# Editing a nanobody against a nuclear transport factor 2 family protein

Our target is a nuclear transport factor 2 family protein from a Betaproteobacteria bacterium.

Target sequence: MTGEATMNEVLLAERALYRAMIDKDFAALERILAPDLVYAHSTAVAETKQEYLAGVAAGLYDYESIVSHDVRVRVHAPVALIDGVCDMRVGAKEQPKDLIHLLFVLVWVNVDGAWRLEHRHAIRIKAE

Starting nanobody, numbered sequentially along its chain: QVKLEESGGGSVQAGGSLRLSCAASGHIDSDYAWGWFRQVPGKEREGVARISRSDGGTWYADSVRDRFTISQDNAKNTVYLQMNSLKLEDTAIYYCTLYEVGDGPILEGEIVWGQGTQVTVSS

The two are predicted to dock like this:
């Protein structure tokens, strides 16, 4: 697999992750999220896979839109890093959503040909 | 370190109006949101209104929509709640809050609470 093809696979995995988060597609989330995931929210709370999925199910993070830009991919097989800026409209279920701007990193690990999310970390980009 | 001081509570007849104010001391990050909560003794606190400091987006509980208006003056670190057409069920202790806008759960210790101001609506 070429380096360009691997980078494209990881970018597709990122898009699939965001689609699954927005759609609350738990089957997809189970496949994409690594069993030992660390999900660190911009509110300084780090969750396990089970805690994060429970939060999505409970409507704590009801995503309306997730768009990344200025994205850089670095491949150190079987690991890949994605970092960039993420514009996210999110809030609790049945409440207004806030548009937030995040500086983020995603750590992906390839396991038997599938890219799984091992770590997500984001911090807020403060408004001027 | 940030402290909130509420004012403007009191007693009013049903159908009347009150304006609550809450001033913050200290620096407030623009990606925080102002909130108003209320509590009837013996019941859980409930959200009343919210305004985002960054984009001015608002939210209101259904029970107060069209009667209450939240507004802010960020240069003065102050949030307001204009309460019109007050009803008996609006009687409660009202708390202003500041909390972080983000993509994760809000920890109880990360919410800044005022001491509360009593609003009493009588017939």
């Amino acid at each position: 697999m070429t380096g360009e093809a691997t980078m494209n696979e990881v970018l597709l995995a990122e898009r699939a992750l965001y689609r699954a988060m927005i759609d609350k597609d738990f089957a997809a989330l189970e496949r994409i999220l690594a069993p030992d995931l660390v999900y660190a929210h911009s509110t300084a709370v780090a969750e396990t896979k089970q805690e994060y999925l429970a939060g999505v199910a409970a409507g704590l993070y009801d995503y309306e839109s997730i768009v990344s830009h200025d994205v850089r991919v670095r491949v150190h097989a079987p690991v890949a890093l994605i970092d960039g800026v993420c514009d996210m409209r999110v809030g609790a279920k049945e409440q207004p959503k806030d548009l937030i701007h995040l500086l983020f990193v995603l750590v992906w690990v390839n396991v038997d040909g599938a890219w799984r999310l091992e770590h997500r970390h984001a911090i807020r980009i403060k408004a001027e | 370190q940030v402290k909130l001081e509420e004012s403007g509570g009191g007693s009013v007849q049903a159908g009347g109006s009150l304006r609550l104010s809450c001033a913050a001391s200290g620096h407030i990050d623009s990606d925080y949101a102002w909130g108003w909560f209320r509590q009837v003794p013996g019941k859980e606190r409930e959200g009343v209104a919210r305004i985002s400091r960054s984009d001015g987006g608002t939210w209101y509980a259904d029970s107060v929509r069209d009667r209450f208006t939240i507004s802010q003056d960020n240069a003065k670190n102050t949030v307001y709640l204009q309460m019109n057409s007050l009803k008996l069920e609006d009687t409660a202790i009202y708390y202003c809050t500041l909390y972080e806008v983000g993509d994760g759960p809000i920890l109880e210790g990360e919410i800044v609470w005022g001491q509360g101001t009593q609003v009493t609506v009588s017939s």

Every structure and binding effect here is computed, and would take experiments to confirm.

## V101N and D103N

Our first candidate, V101N with D103N in the nanobody's CDR3, is predicted to bind far more weakly than the start. Originally, Val101 rests against target Asp98, while Asp103 hydrogen-bonds to target His41 and Ser42 and forms a salt bridge with Arg120. The candidate cannot be placed reliably. Losing that charge may matter, but two things change at once.

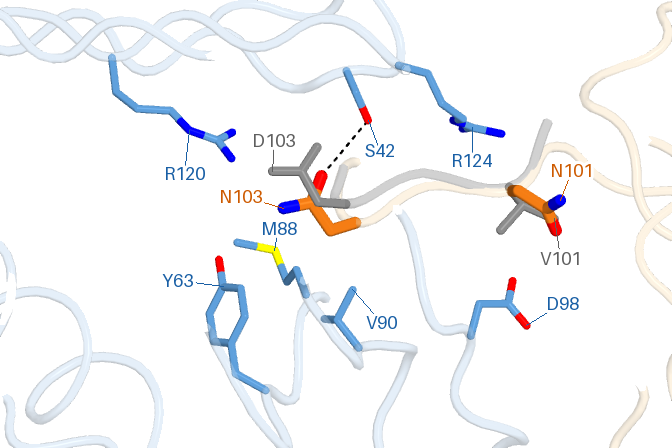
D103N and V101N near target Ser42, Asp98 and Arg120, with old side chains gray, new ones orange and target residues blue. These views use one predicted model apiece and draw its polar contacts as dashes; only those that persist from model to model count as bonds in the text.

## D103E and I106P

Next, D103E with I106P is predicted to impair binding. Glutamate keeps the charge but reaches farther, and proline constrains the backbone where Ile106 makes no lasting target contact. The pose is uncertain, and either edit could be responsible.

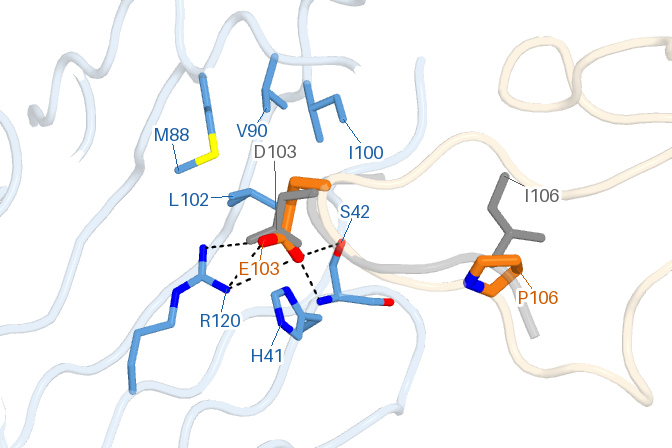
D103E and I106P, with target His41, Ser42 and Arg120.

## S30W and G102Q

S30W in CDR1 with G102Q in CDR3 ranks worse. Ser30 only grazes target Ala127, and Gly102 brushes Ser42, Thr43, Val90 and Ile100. Added bulk might crowd either spot, though we have no dependable pose to check.

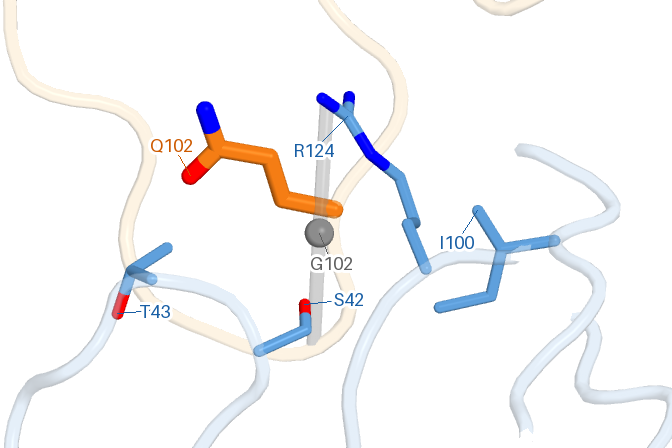
G102Q beside target Ser42, Thr43 and Ile100.

## W59L

W59L, in CDR2, leaves predicted binding about the same. Leucine lies against target Gln95 and Pro96 just as tryptophan does, so the large ring seems dispensable. Elsewhere, the nanobody's Glu100 loses its salt bridge to target Arg124. We keep the starting design.

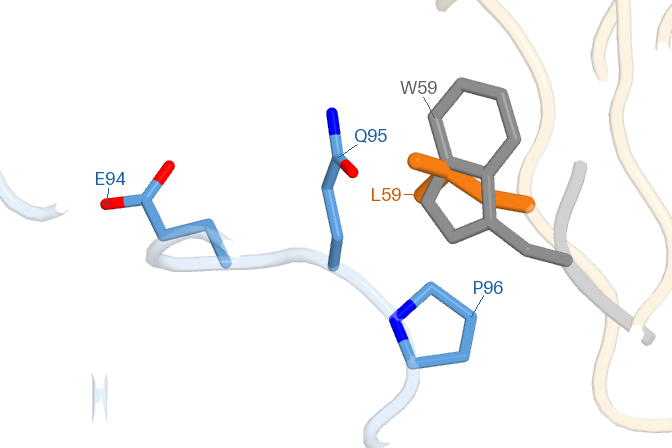
W59L beside target Glu94, Gln95 and Pro96.

## G104A

G104A, a single added methyl group in CDR3, is predicted to diminish binding. Gly104 skims target His41, Thr43 and Tyr61, and with alanine no reliable pose emerges. Perhaps space is tight, or the loop needs a backbone shape that glycine adopts more easily.

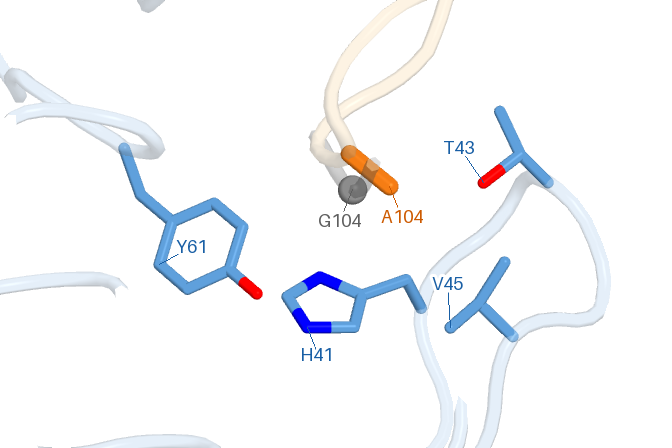
G104A among target His41, Thr43, Val45 and Tyr61.

## D55E and V101L

With D55E in CDR2 and V101L in CDR3, we expect a stronger binder. Asp55 sits near the like charge of target Asp98. The longer Glu55 does too, but also reaches a salt bridge with target Arg89. Leu101 keeps valine's contact with Asp98, and the nanobody's Asp103 gains contact with target Leu102. The bridge is a plausible explanation, though credit belongs to the pair. This becomes the running best.

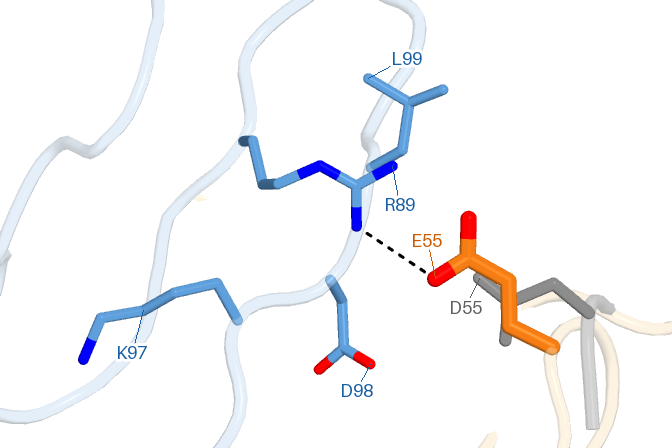
D55E near target Arg89, Asp98 and Leu99.

## S52N

Adding S52N in CDR2 is predicted to boost binding. Serine hardly meets target Asp98, whereas the longer asparagine hydrogen-bonds to it. An amide is a good donor for a carboxylate, which probably explains the gain. We carry Asn52 forward.

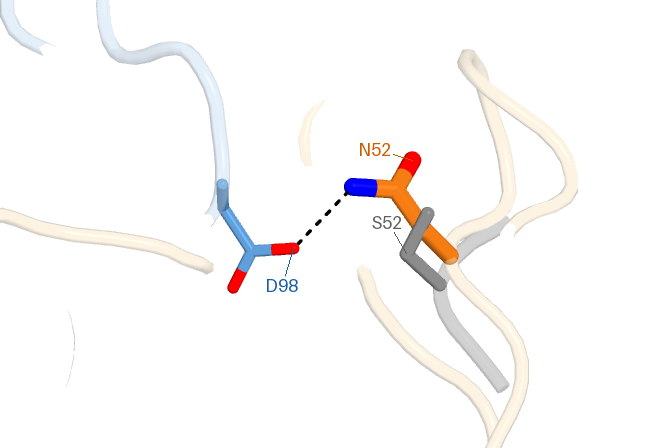
S52N beside target Asp98.

## E55D and L101V

E55D with L101V restores two original residues, and ranks far worse than the running best. Glu55, which by now also hydrogen-bonds to the target's Leu99 backbone, loses both that bond and its Arg89 bridge on shortening. Val101 still meets target Asp98 and adds a backbone hydrogen bond to Arg124, but the nanobody's Glu100 loses its own Arg124 bridge. Again, the longer pair is favored.

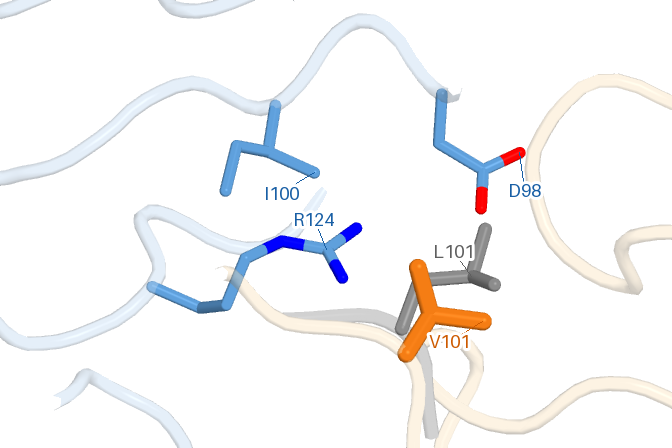
L101V near target Asp98, Ile100 and Arg124.

## D103M and G104Y

Now D103M with G104Y, which is expected to be a much weaker binder. Methionine cannot reproduce aspartate's salt bridge to target Arg120, and tyrosine puts a ring where even alanine is disfavored. Both are suspects, and the candidate has no trustworthy pose.

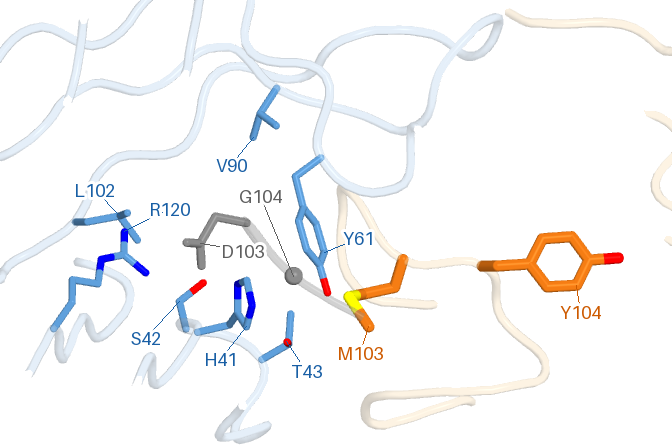
D103M and G104Y laid onto the earlier design's pose, near target His41, Ser42, Tyr61 and Arg120.

## D103E

On its own, D103E is predicted to bind more weakly. Glutamate keeps the bridge to target Arg120 and its side-chain hydrogen bonds to Ser42, and even adds contact with Ile100. But its backbone hydrogen bond to Ser42 disappears. So charge alone seems insufficient: aspartate's shorter length may seat the loop better.

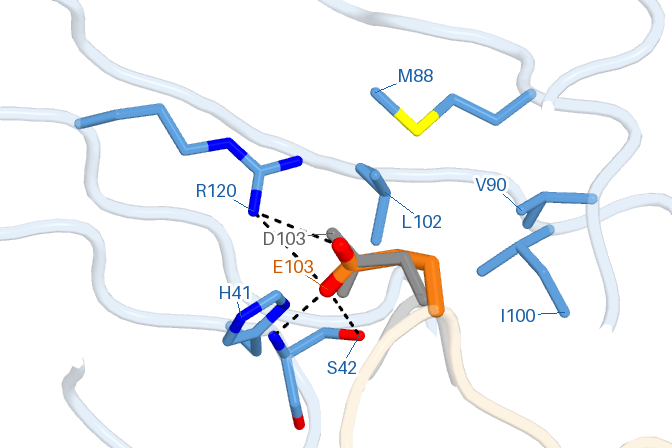
D103E among target His41, Ser42, Ile100 and Arg120.

## E55D and G104P

Pairing E55D with G104P is predicted to impair binding severely. One edit shortens the side chain that reaches target Arg89; the other swaps flexible glycine for rigid proline. With the pose unresolved, we cannot divide the blame.

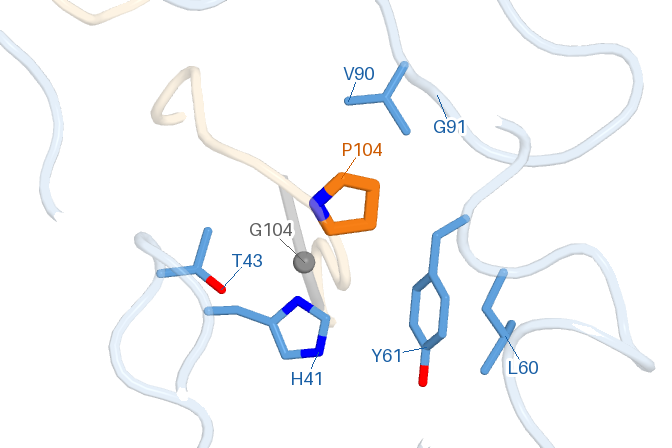
G104P near target His41, Thr43 and Tyr61.

## S54R and G57S

S54R with G57S, both in CDR2, is predicted to improve binding. Neither original residue holds a steady target contact. Arg54 now hydrogen-bonds to the target's Leu99 backbone, while Ser57 lightly brushes Pro96 and Asp98. Arginine's reach may be what helps, but the edits are not tested apart. Both join the running best.

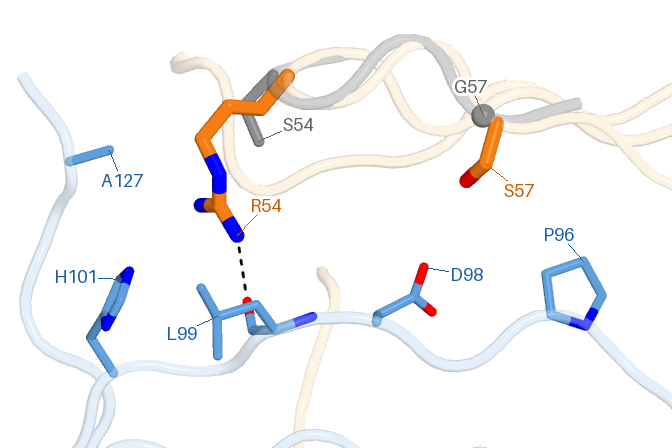
S54R and G57S near target Pro96, Asp98 and Leu99.

## G102R and I106Y

Back in CDR3, G102R with I106Y ranks much worse. Arg102 presses against target Thr43, which glycine only skims, and Tyr106 loses isoleucine's faint contact there. Over in CDR2, Arg54 and Glu55 both lose their hydrogen bonds to target Leu99, suggesting that bulk in one loop can unsettle another.

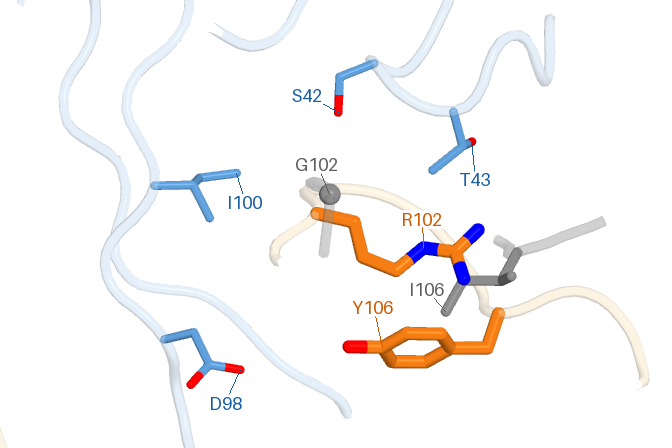
G102R and I106Y near target Ser42, Thr43 and Asp98.

## Y32W and D103N

For Y32W in CDR1 with D103N, we predict far weaker binding. Trp32, like tyrosine, only grazes target Arg124. Asn103 keeps a backbone hydrogen bond to target His41 and touches Val90, but loses the Ser42 bonds and Arg120 bridge. The nanobody's Glu55 also lets go of target Leu99. The neutral amide is the likelier cause, though it is not isolated.

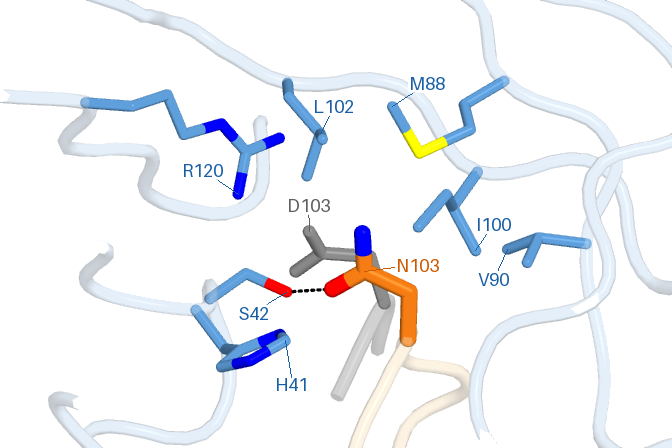
D103N among target His41, Ser42, Val90 and Arg120.

## S30N and G104V

S30N with G104V is predicted to diminish binding sharply. Asn30 loses serine's slight contact with target Ala127 and Glu128. Val104 sits more firmly than glycine against target His41, Thr43 and Tyr61. But watch its neighbor, Pro105: it gains target Leu60 while losing His41, Val45 and its backbone hydrogen bond to Thr43. Valine seems to make its contacts by displacing the loop.

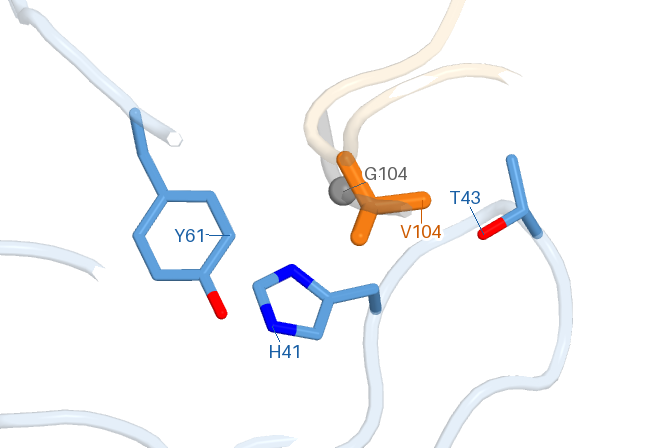
G104V beside target His41, Thr43 and Tyr61.

## What the predictions favor

The best design overall carries S52N, S54R, D55E, G57S and V101L. It ranks far better than the start, and its interface is predicted with confidence.

Final nanobody: QVKLEESGGGSVQAGGSLRLSCAASGHIDSDYAWGWFRQVPGKEREGVARINRREGSTWYADSVRDRFTISQDNAKNTVYLQMNSLKLEDTAIYYCTLYELGDGPILEGEIVWGQGTQVTVSS

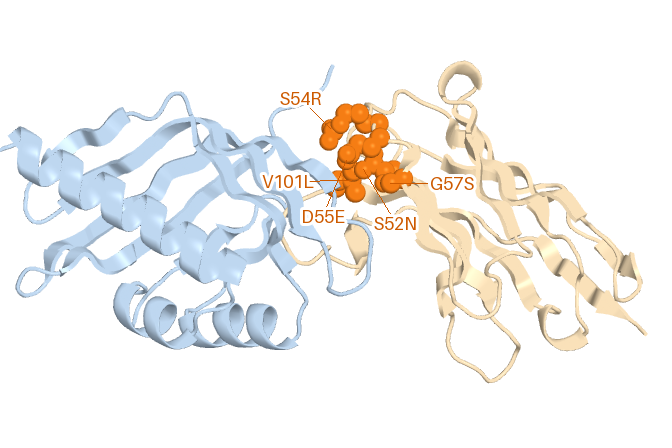
The final complex, with the target pale blue, the nanobody pale orange and side chains that differ from the start as orange spheres.

So what does this target want? In CDR3, the predictions favor a short, acidic Asp103 engaging target His41, Ser42 and Arg120, followed by glycine at 104. The nonpolar Pro105 and Leu107, never edited, cover target Val45, with Pro105 also meeting His41, Thr43 and Tyr61. Acidic Asp29, Asp31 and Glu100 pair with target Arg124.

In CDR2, they favor polar side chains with enough reach: Asn52 alongside Arg50 for target Asp98, Glu55 for Arg89, and Arg54 with Glu55 for the Leu99 backbone. Remember that Glu55 comes paired with Leu101, and Arg54 with Ser57. Position 59 accepts either tryptophan or leucine against target Gln95 and Pro96.

What they disfavor is lengthening Asp103 or replacing Gly104. Evidence from paired edits also argues against neutralizing Asp103, shortening Glu55 or adding bulk at Gly102.